The target is a class V chitinase from Quercus suber, or possibly one domain of it: MENNLDWITVMAFDIGAPTWKPNLTEAPAALYNPFSEVSGDSEISSWIRAGFPARKIVFGLPYYGYAWKLKDANNHGFLAPANGADITADGALGYTHIRNRIIGQGGAITAFNYTFASDYCYNGTTWVGYDDVKSILAKILYAKGKGLLGYFTWRVGLDDNWTLSKTV

The starting design is a minibinder of 69 residues: QHVSIPIPVMDKDPKKAVEKAKKQLEEGLEEHKDEISEETAKKVKELFDKHFVKILKRNPRLRVQLHFR

In silico complex, binder last:
Amino acid sequence: MENNLDWITVMAFDIGAPTWKPNLTEAPAALYNPFSEVSGDSEISSWIRAGFPARKIVFGLPYYGYAWKLKDANNHGFLAPANGADITADGALGYTHIRNRIIGQGGAITAFNYTFASDYCYNGTTWVGYDDVKSILAKILYAKGKGLLGYFTWRVGLDDNWTLSKTV
Amino acid sequence: QHVSIPIPVMDKDPKKAVEKAKKQLEEGLEEHKDEISEETAKKVKELFDKHFVKILKRNPRLRVQLHFR
């Protein structure tokens, strides 16, 4: 008879973006961030600390990233000086675009930062923070360790139609 | 059968984040009033007051989506 709240999806992405911080590269969906109070871990932990059941939390994983234009092509890590968004007006790029056009056809170099548990890629002055195999695996293992319900991937431009993935 | 209500709050000011989240919740519950019972809507509003407000004051960029069966 009664519809109840079954679970929540915590959308711990778009935390960093060129629209938020145009002058420094960031991990847009950092699992951890020792330089900020907002990260995937801080968002999930806030719900659990408030007493919300971990088994009713789904960890939202982004299927997209953000591009910054670097000030210096040779300074291409996280927190590197930048001059706003690259490629698109707000820098947003779908995962398939990043993998096939930026990395595959474009030849961007991929890398992973262990402090933020976050993937990025770069070519010349184009720098892209996004989620890929290593960061997604880190978040899946995080979800299992916290006893979360599961994880769910978000695509750019999708509002409400997704497939729920449970942690096995 | 599956109903979801997004709470896409994006604000640096904790007071504005709480106000926006409350408005978005109320609009979503009204939009789905034929699918979500008054009793369930009352429980979700209590969840908001008990948990969301405290969390949003600490993390005003919090975004969640509520799922109902």
């Amino acid at each position: 008879m009664e519809n109840n709240l079954d679970w929540i999806t915590v959308m711990a992405f778009d935390i960093g973006a060129p629209t938020w911080k145009p002058n420094l590269t960031e991990a847009p969906a950092a699992l951890y961030n020792p330089f900020s109070e907002v990260s995937g871990d801080s968002e999930i932990s806030s719900w659990i600390r408030a007493g919300f059941p971990a088994r009713k939390i789904v960890f939202g994983l982004p299927y997209y990233g953000y591009a910054w234009k670097l000030k210096d092509a040779n300074n291409h890590g996280f927190l590197a000086p930048a001059n706003g968004a690259d490629i698109t007006a707000d820098g947003a790029l779908g995962y398939t675009h990043i993998r096939n056009r930026i990395i595959g056809q474009g030849g961007a170099i991929t890398a992973f930062n262990y402090t933020f548990a976050s993937d990025y890629c770069y070519n010349g002055t184009t720098w892209v923070g996004y989620d890929d195999v290593k960061s997604i695996l880190a978040k899946i293992l995080y979800a299992k360790g916290k006893g979360l319900l599961g994880y769910f991937t978000w695509r750019v431009g999708l509002d409400d139609n997704w497939t729920l993935s449970k942690t096995v | 059968q599956h109903v979801s209500i997004p709470i896409p709050v994006m604000d640096k000011d904790p007071k504005k984040a709480v106000e926006k989240a409350k408005k978005q919740l109320e609009e979503g519950l009204e939009e789905h009033k034929d699918e979500i019972s008054e009793e369930t809507a009352k429980k979700v509003k209590e969840l908001f007051d008990k948990h969301f407000v405290k969390i949003l004051k600490r993390n005003p960029r919090l975004r969640v989506q509520l799922h109902f069966r």

The site has two main parts. The binder's second strand, residues 61 to 68, runs alongside the target's strand around W7 to V10, sharing backbone hydrogen bonds with it and with the adjoining M11. The binder's second helix rests on a target helix bearing S46, W47 and A50. Off to one side, binder M10, K12 and R61 touch W20 in a target loop. All structures and outcomes here are computed, not measured, so real binding may differ. Each step starts from the best design so far and is compared with it.

Q: In the computational model, does H67R tighten or loosen the complex with the target?

A: It loosens the complex. Binder H67 pairs through its backbone with target D6 and W7, hydrogen-bonds to W7 and T9, and lies against W7 and I8. With arginine, the binder cannot be placed reliably. A compact ring that both packs and hydrogen-bonds probably suits this spot better than a long, charged chain. H67 stays.

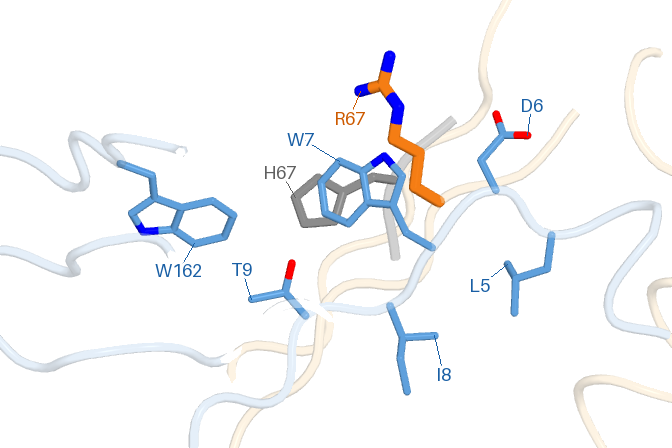
H67R beside target W7, I8 and T9, with the old side chain in gray, the new one in orange and target residues in blue. These views use one predicted model apiece and draw its polar contacts as dashes; the discussion ignores those that don't recur across predictions.

Q: What's the predicted effect of F68S on binding to the target?

A: Negative. Binder F68, at the end of the second strand, rests on target L5. Serine is small and polar, with little surface to offer a leucine, and the binder's position becomes uncertain. The loss of that hydrophobic contact is a likely cause.

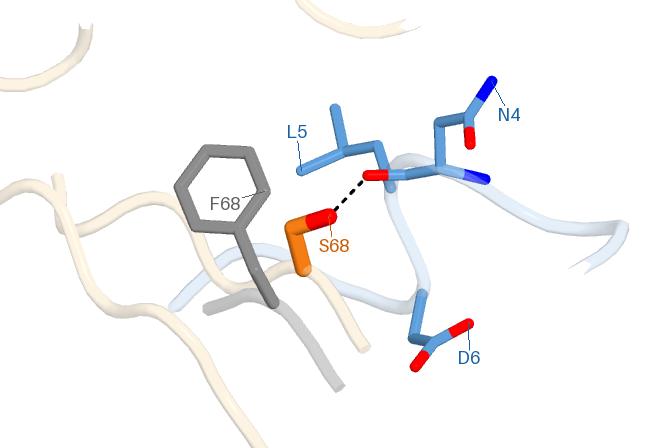
F68S near target N4, L5 and D6.

Q: The model's verdict on E39A/Q65M?

A: Neutral. In the binder's second helix, E39A removes a negative charge close to target E2 and leaves no lasting contact. On the strand, M65 keeps the backbone pairing with target T9, while its side chain moves from M11 to W154 and W162. Elsewhere, contacts with target N4, W20 and E43 drop away. Gains and losses may cancel, and neither mutation is kept.

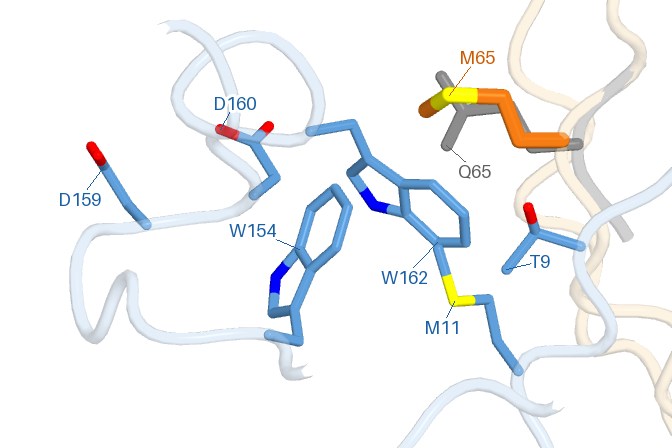
Q65M with target T9, M11, W154 and W162.

Q: Does K12I tighten or loosen the modelled complex?

A: It loosens it. Binder K12 sits in a loop and leans on target W20, as lysine's long chain often does on an aromatic ring. With isoleucine, no dependable arrangement emerges. The shorter, branched side chain may fit the ring or the binder's own loop less well, despite being more hydrophobic.

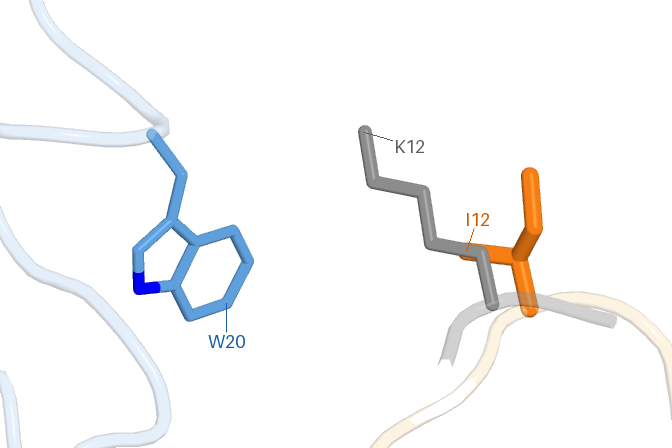
K12I next to target W20.

Q: How is F68E expected to affect binding?

A: Negatively, and by a large margin. The binder's aromatic contact with target L5 gives way to a carboxylate, and the model no longer settles on a placement. A negative charge is a poor partner for leucine, and nearby target D6 may repel it, which could explain why glutamate fares worse than serine.

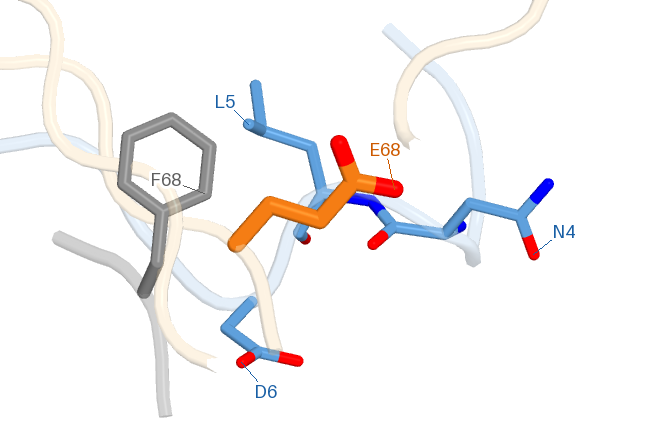
F68E near target N4, L5 and D6.

Q: Computed verdict on L47F?

A: Neutral. Binder L47, in the second helix, only grazes target L5 and F52. The larger phenylalanine reaches target M1, W47 and F52, and binder V44 also meets M1, while binder R63 stops packing against target D14. The added hydrophobic contact brings no net predicted gain, so L47 remains.

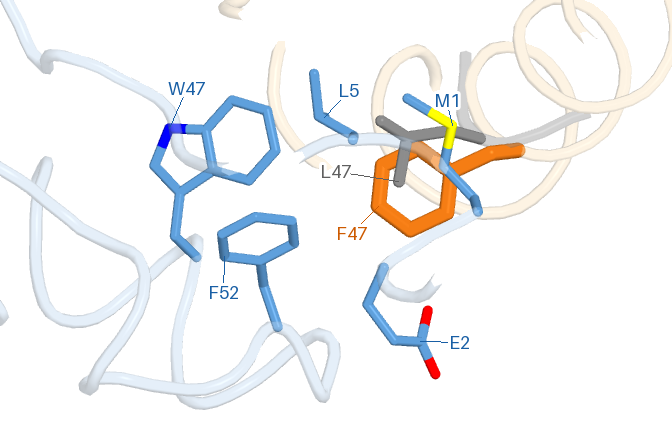
L47F among target M1, L5, W47 and F52.

Q: In the model, is the complex tighter or looser with F68Q?

A: Looser. Glutamine is longer than serine and lacks glutamate's charge, yet it too leaves the binder's placement in doubt. All three replacements are polar, which suggests that the binder needs a sizeable nonpolar side chain against target L5.

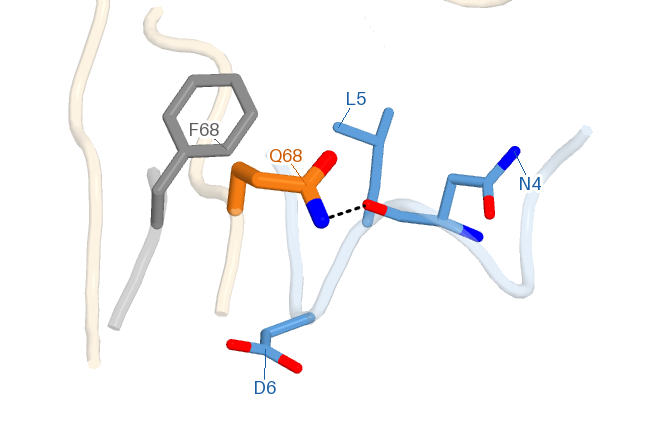
F68Q near target N4, L5 and D6.

Q: What's the computed effect of F52W on binding?

A: Neutral. Binder F52, in the second helix, touches target W47, and tryptophan does the same. Binder I55 loses touch with target A50, and binder R63 loses a hydrogen bond to the backbone of target F13. There seems to be room for the bigger ring but no reward for it, and the starting design is still the best so far.

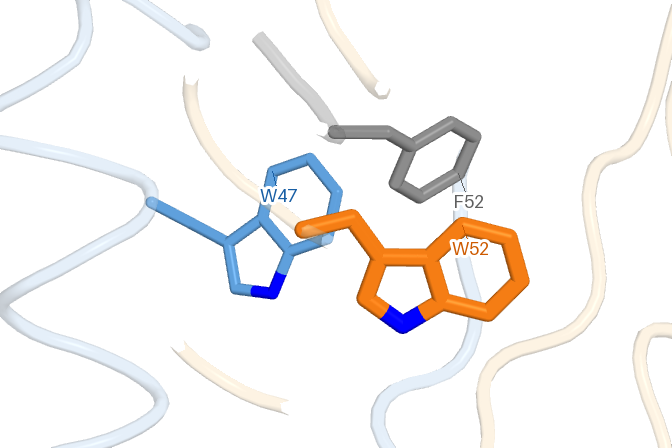
F52W against target W47.

Q: Predicted verdict on M10R/R63N?

A: Beneficial. On the binder's first strand, position 10 trades packing on target W20 for an arginine hydrogen bond to the backbone of target I15. On the second strand, the shorter N63 keeps its pairing and packing with target M11 but gives up arginine's contacts with F13 and D14, including the salt bridge.

The surroundings shift too. Binder R61 moves its hydrogen bond from the backbone of target I15 to that of M11. Binder F48 and H51 take over from binder F52 on target W47, and binder I55 leaves target A50. The interface may simply sit better this way, but neither mutation can be credited alone. Both are carried forward.

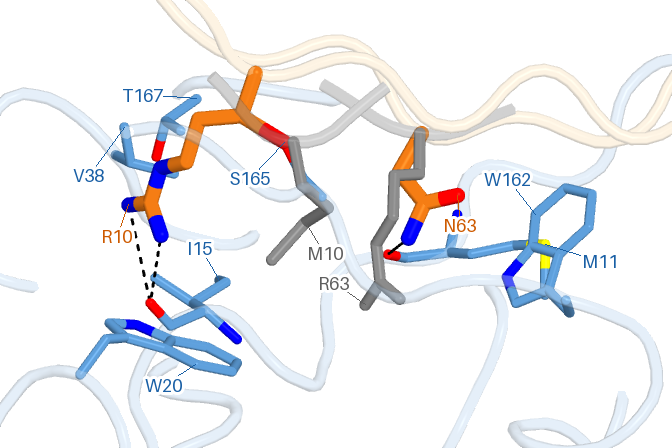
M10R/R63N with target M11, I15, W20 and V38.

Q: Is N59S predicted to tighten or loosen the complex?

A: It tightens the complex. Binder N59, in the loop before the second strand, by now only brushes target V38, S42, E43 and S46. Serine is just as marginal, skimming target E37 and V38. These contacts do not explain the gain, though serine might suit the shape of the loop. N59S joins the best design so far.

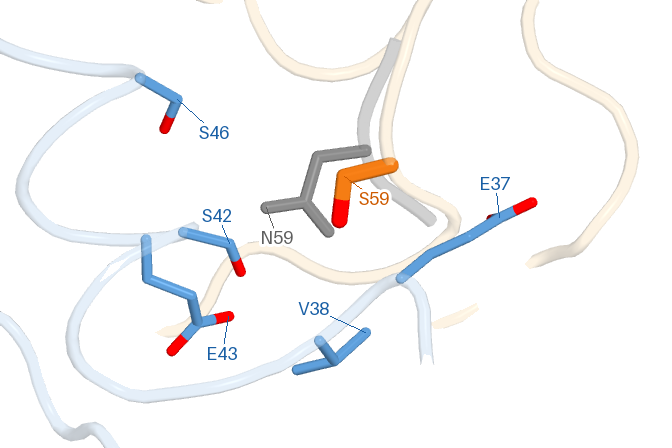
N59S near target E37, V38, E43 and S46.

Q: What's the modelled effect of H51Y on binding?

A: Positive. Binder H51, in the second helix, lies against target W47, A50 and F52. Tyrosine keeps these contacts, adds target G51 and hydrogen-bonds to its backbone. Binder K54 gains a hydrogen bond to the backbone of target A50, although binder L66 leaves target L5 and binder R69 loses its backbone bond to target D6. A longer ring with a polar tip seems well matched to the end of this target helix, where backbone groups are exposed. H51Y is kept.

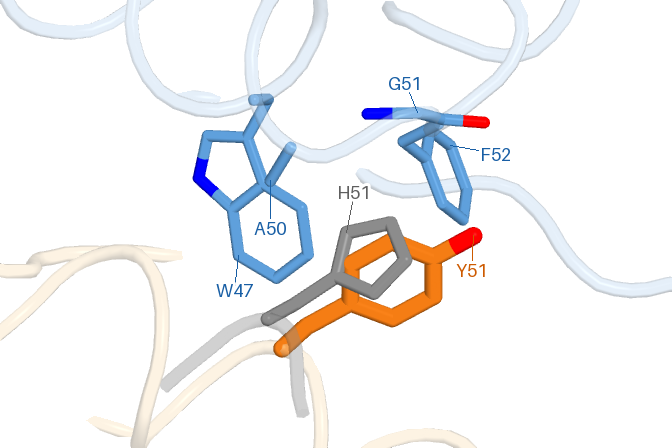
H51Y with target W47, A50, G51 and F52.

Q: How does the model judge I55L?

A: Strongly detrimental. Binder I55, in the second helix, packs against target S46 and W47, and so does leucine. The differences appear elsewhere: binder R10 swaps its hydrogen bond to target I15 for contact with W20, binder P60 leaves target E37, and binder Q65 leaves target M11. Leucine is the same size but branches differently, so it may nudge the whole binder out of position.

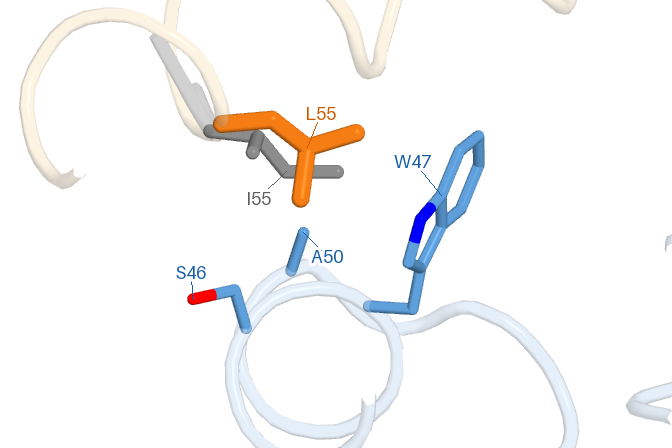
I55L against target S46, W47 and A50.

Q: Does R58M tighten or loosen the computed complex?

A: Neither; it holds about as well as before. Binder R58, in the second helix, sits close to the like charge of target R49. Methionine removes that pairing and hardly reaches R49, while binder H2 and T40 pick up contacts with target D6 and N4, respectively. The repulsion probably costs little, perhaps because water screens it. R58 stays.

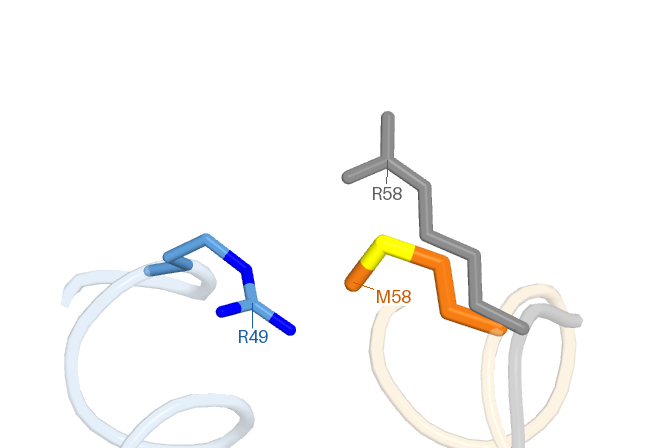
R58M beside target R49.

Q: What's the expected effect of L47I on binding?

A: Neutral. Binder L47 now makes only a glancing contact with target D6, and isoleucine makes no consistent contact. Again binder H2 gains target D6, and binder T40 gains target N4. With phenylalanine also neutral earlier, position 47 appears indifferent to the shape of its hydrophobic side chain. Leucine is retained.

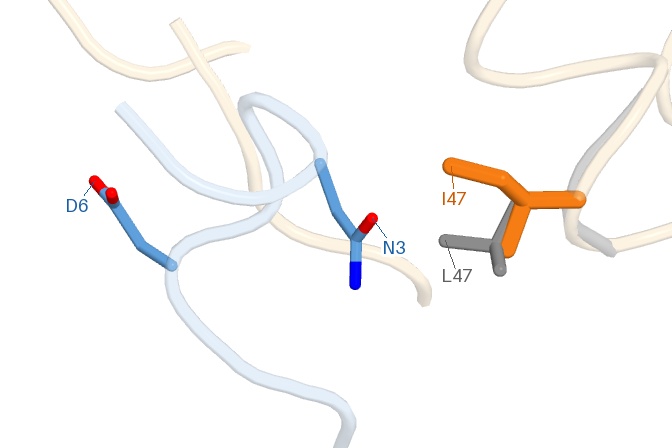
L47I near target N3 and D6.

Q: And the predicted verdict on I55V?

A: Detrimental, by a wide margin. Valine, one carbon smaller, still touches target S46 and W47, but binder F48 loses its hold on target I8, W47 and F52. Binder F52 returns to target W47, binder Y51 hydrogen-bonds to target E2, and binder H2 meets target D6, without making up the loss. Since leucine also fares badly, isoleucine's exact shape probably seats the helix.

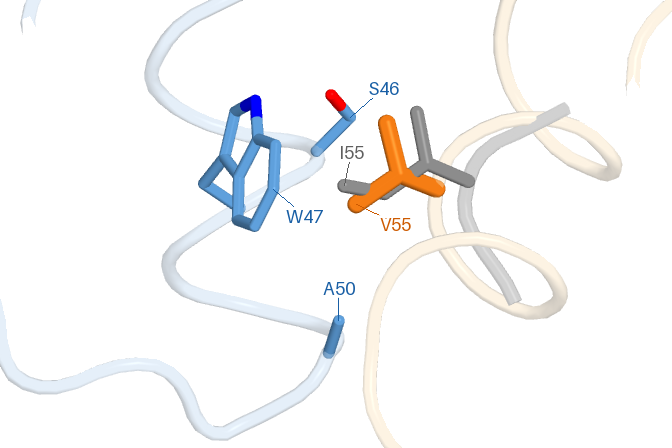
I55V against target S46, W47 and A50.

Q: In the prediction, does L66W/R69Q tighten or loosen the complex?

A: It loosens it. On the binder's strand, W66 keeps leucine's contact with target I8 and adds D6. At the binder's tip, R69 rests on target N4, whereas glutamine only skims N4 and L5. Binder F48 again comes away from target I8, W47 and F52, as binder F52 moves onto W47. The bulky tryptophan may crowd F48 out, but the two mutations' effects cannot be separated. Both are dropped.

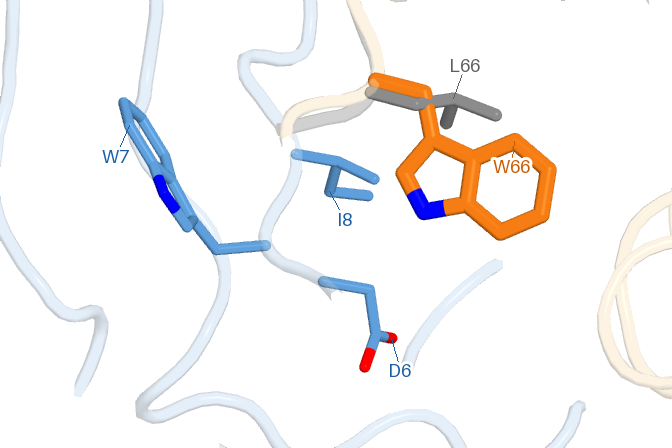
L66W with target D6, W7 and I8.

Q: What's the predicted effect of E31K/S59L on binding?

A: Neutral. Position 31, in the binder's first helix, has no persistent target contact with either charge. Binder S59 has none at this point either, while leucine reaches target E43. Binder R10 shifts its hydrogen bond from the backbone of target I15 to that of D14 and touches W20, and binder R61 also bonds to the D14 backbone. The loop apparently has room for a larger residue, but the pair offers no advantage and is not kept.

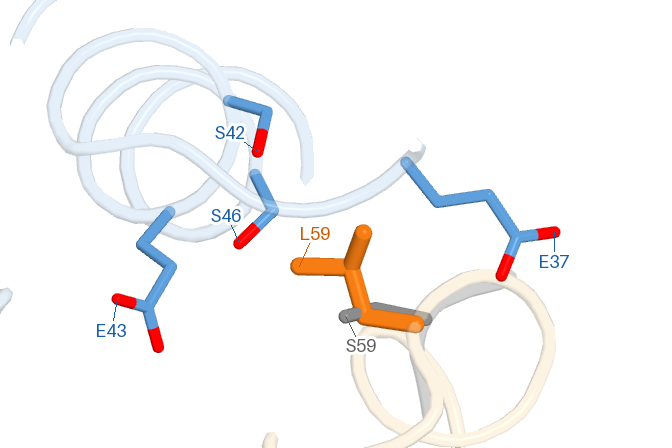
S59L near target E37, S42, E43 and S46.

Q: Verdict on E39K/I55V, as modelled?

A: Heavily detrimental. Binder position 39 stays clear of the target as either glutamate or lysine. V55 still meets target S46 and W47, but binder F48 once more loses target I8, W47 and F52. Binder F52 takes up W47, and binder R61 bonds to the backbone of target D14. Because I55V alone causes a similar drop and the same F48 losses, it is the likely cause here.

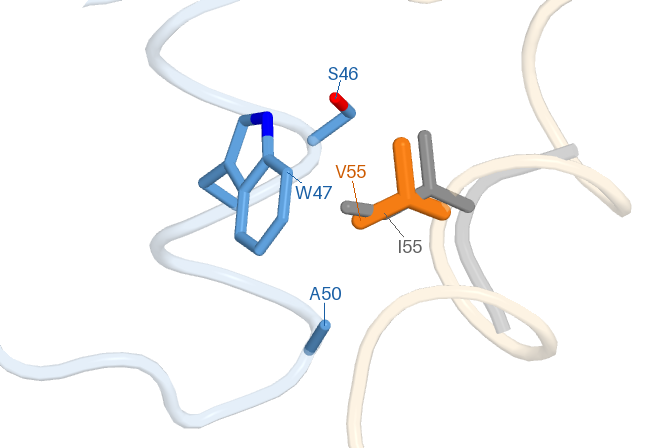
I55V with target S46, W47 and A50.

The best design overall carries M10R/H51Y/N59S/R63N. It is predicted to bind far better than the starting design, and its interface is modelled with confidence: QHVSIPIPVRDKDPKKAVEKAKKQLEEGLEEHKDEISEETAKKVKELFDKYFVKILKRSPRLNVQLHFR

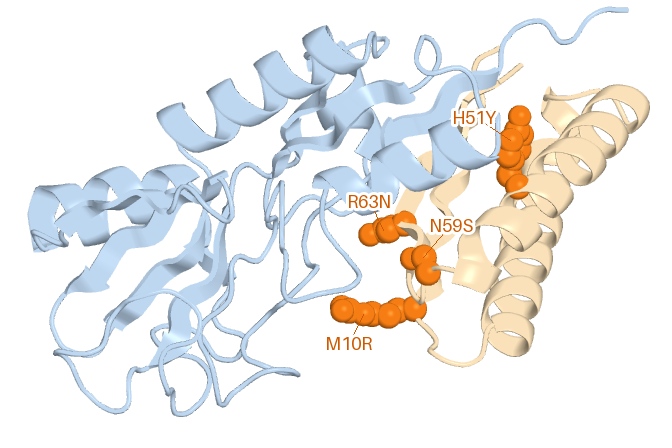
The whole final complex, with the target in pale blue, the binder in pale orange and the side chains that differ from the start as orange spheres.

For this target, the predictions favor a binder strand paired with the target's backbone at W7, T9 and M11, through binder H67, Q65 and N63. They prefer histidine to arginine at binder position 67, and phenylalanine at 68 against target L5, with serine, glutamine and especially glutamate to be avoided there.

They also favor a closely fitted hydrophobic surface around target W47, supplied by binder F48, Y51, I55, L62 and V64. Position 55 calls for isoleucine, since even leucine and valine are costly. Position 51 does best with tyrosine, which both packs and reaches the backbone of target G51. Changes that displace binder F48 accompany weaker predicted binding.

Around the edges, the model prefers binder R10 together with N63, serine over asparagine at 59, and lysine over isoleucine at 12. Extra bulk at binder position 47 or 52 and removal of the like charge at 58 bring no expected gain, so the predictions favor preserving the strand pairing and the fit around target W47 over simply adding contacts.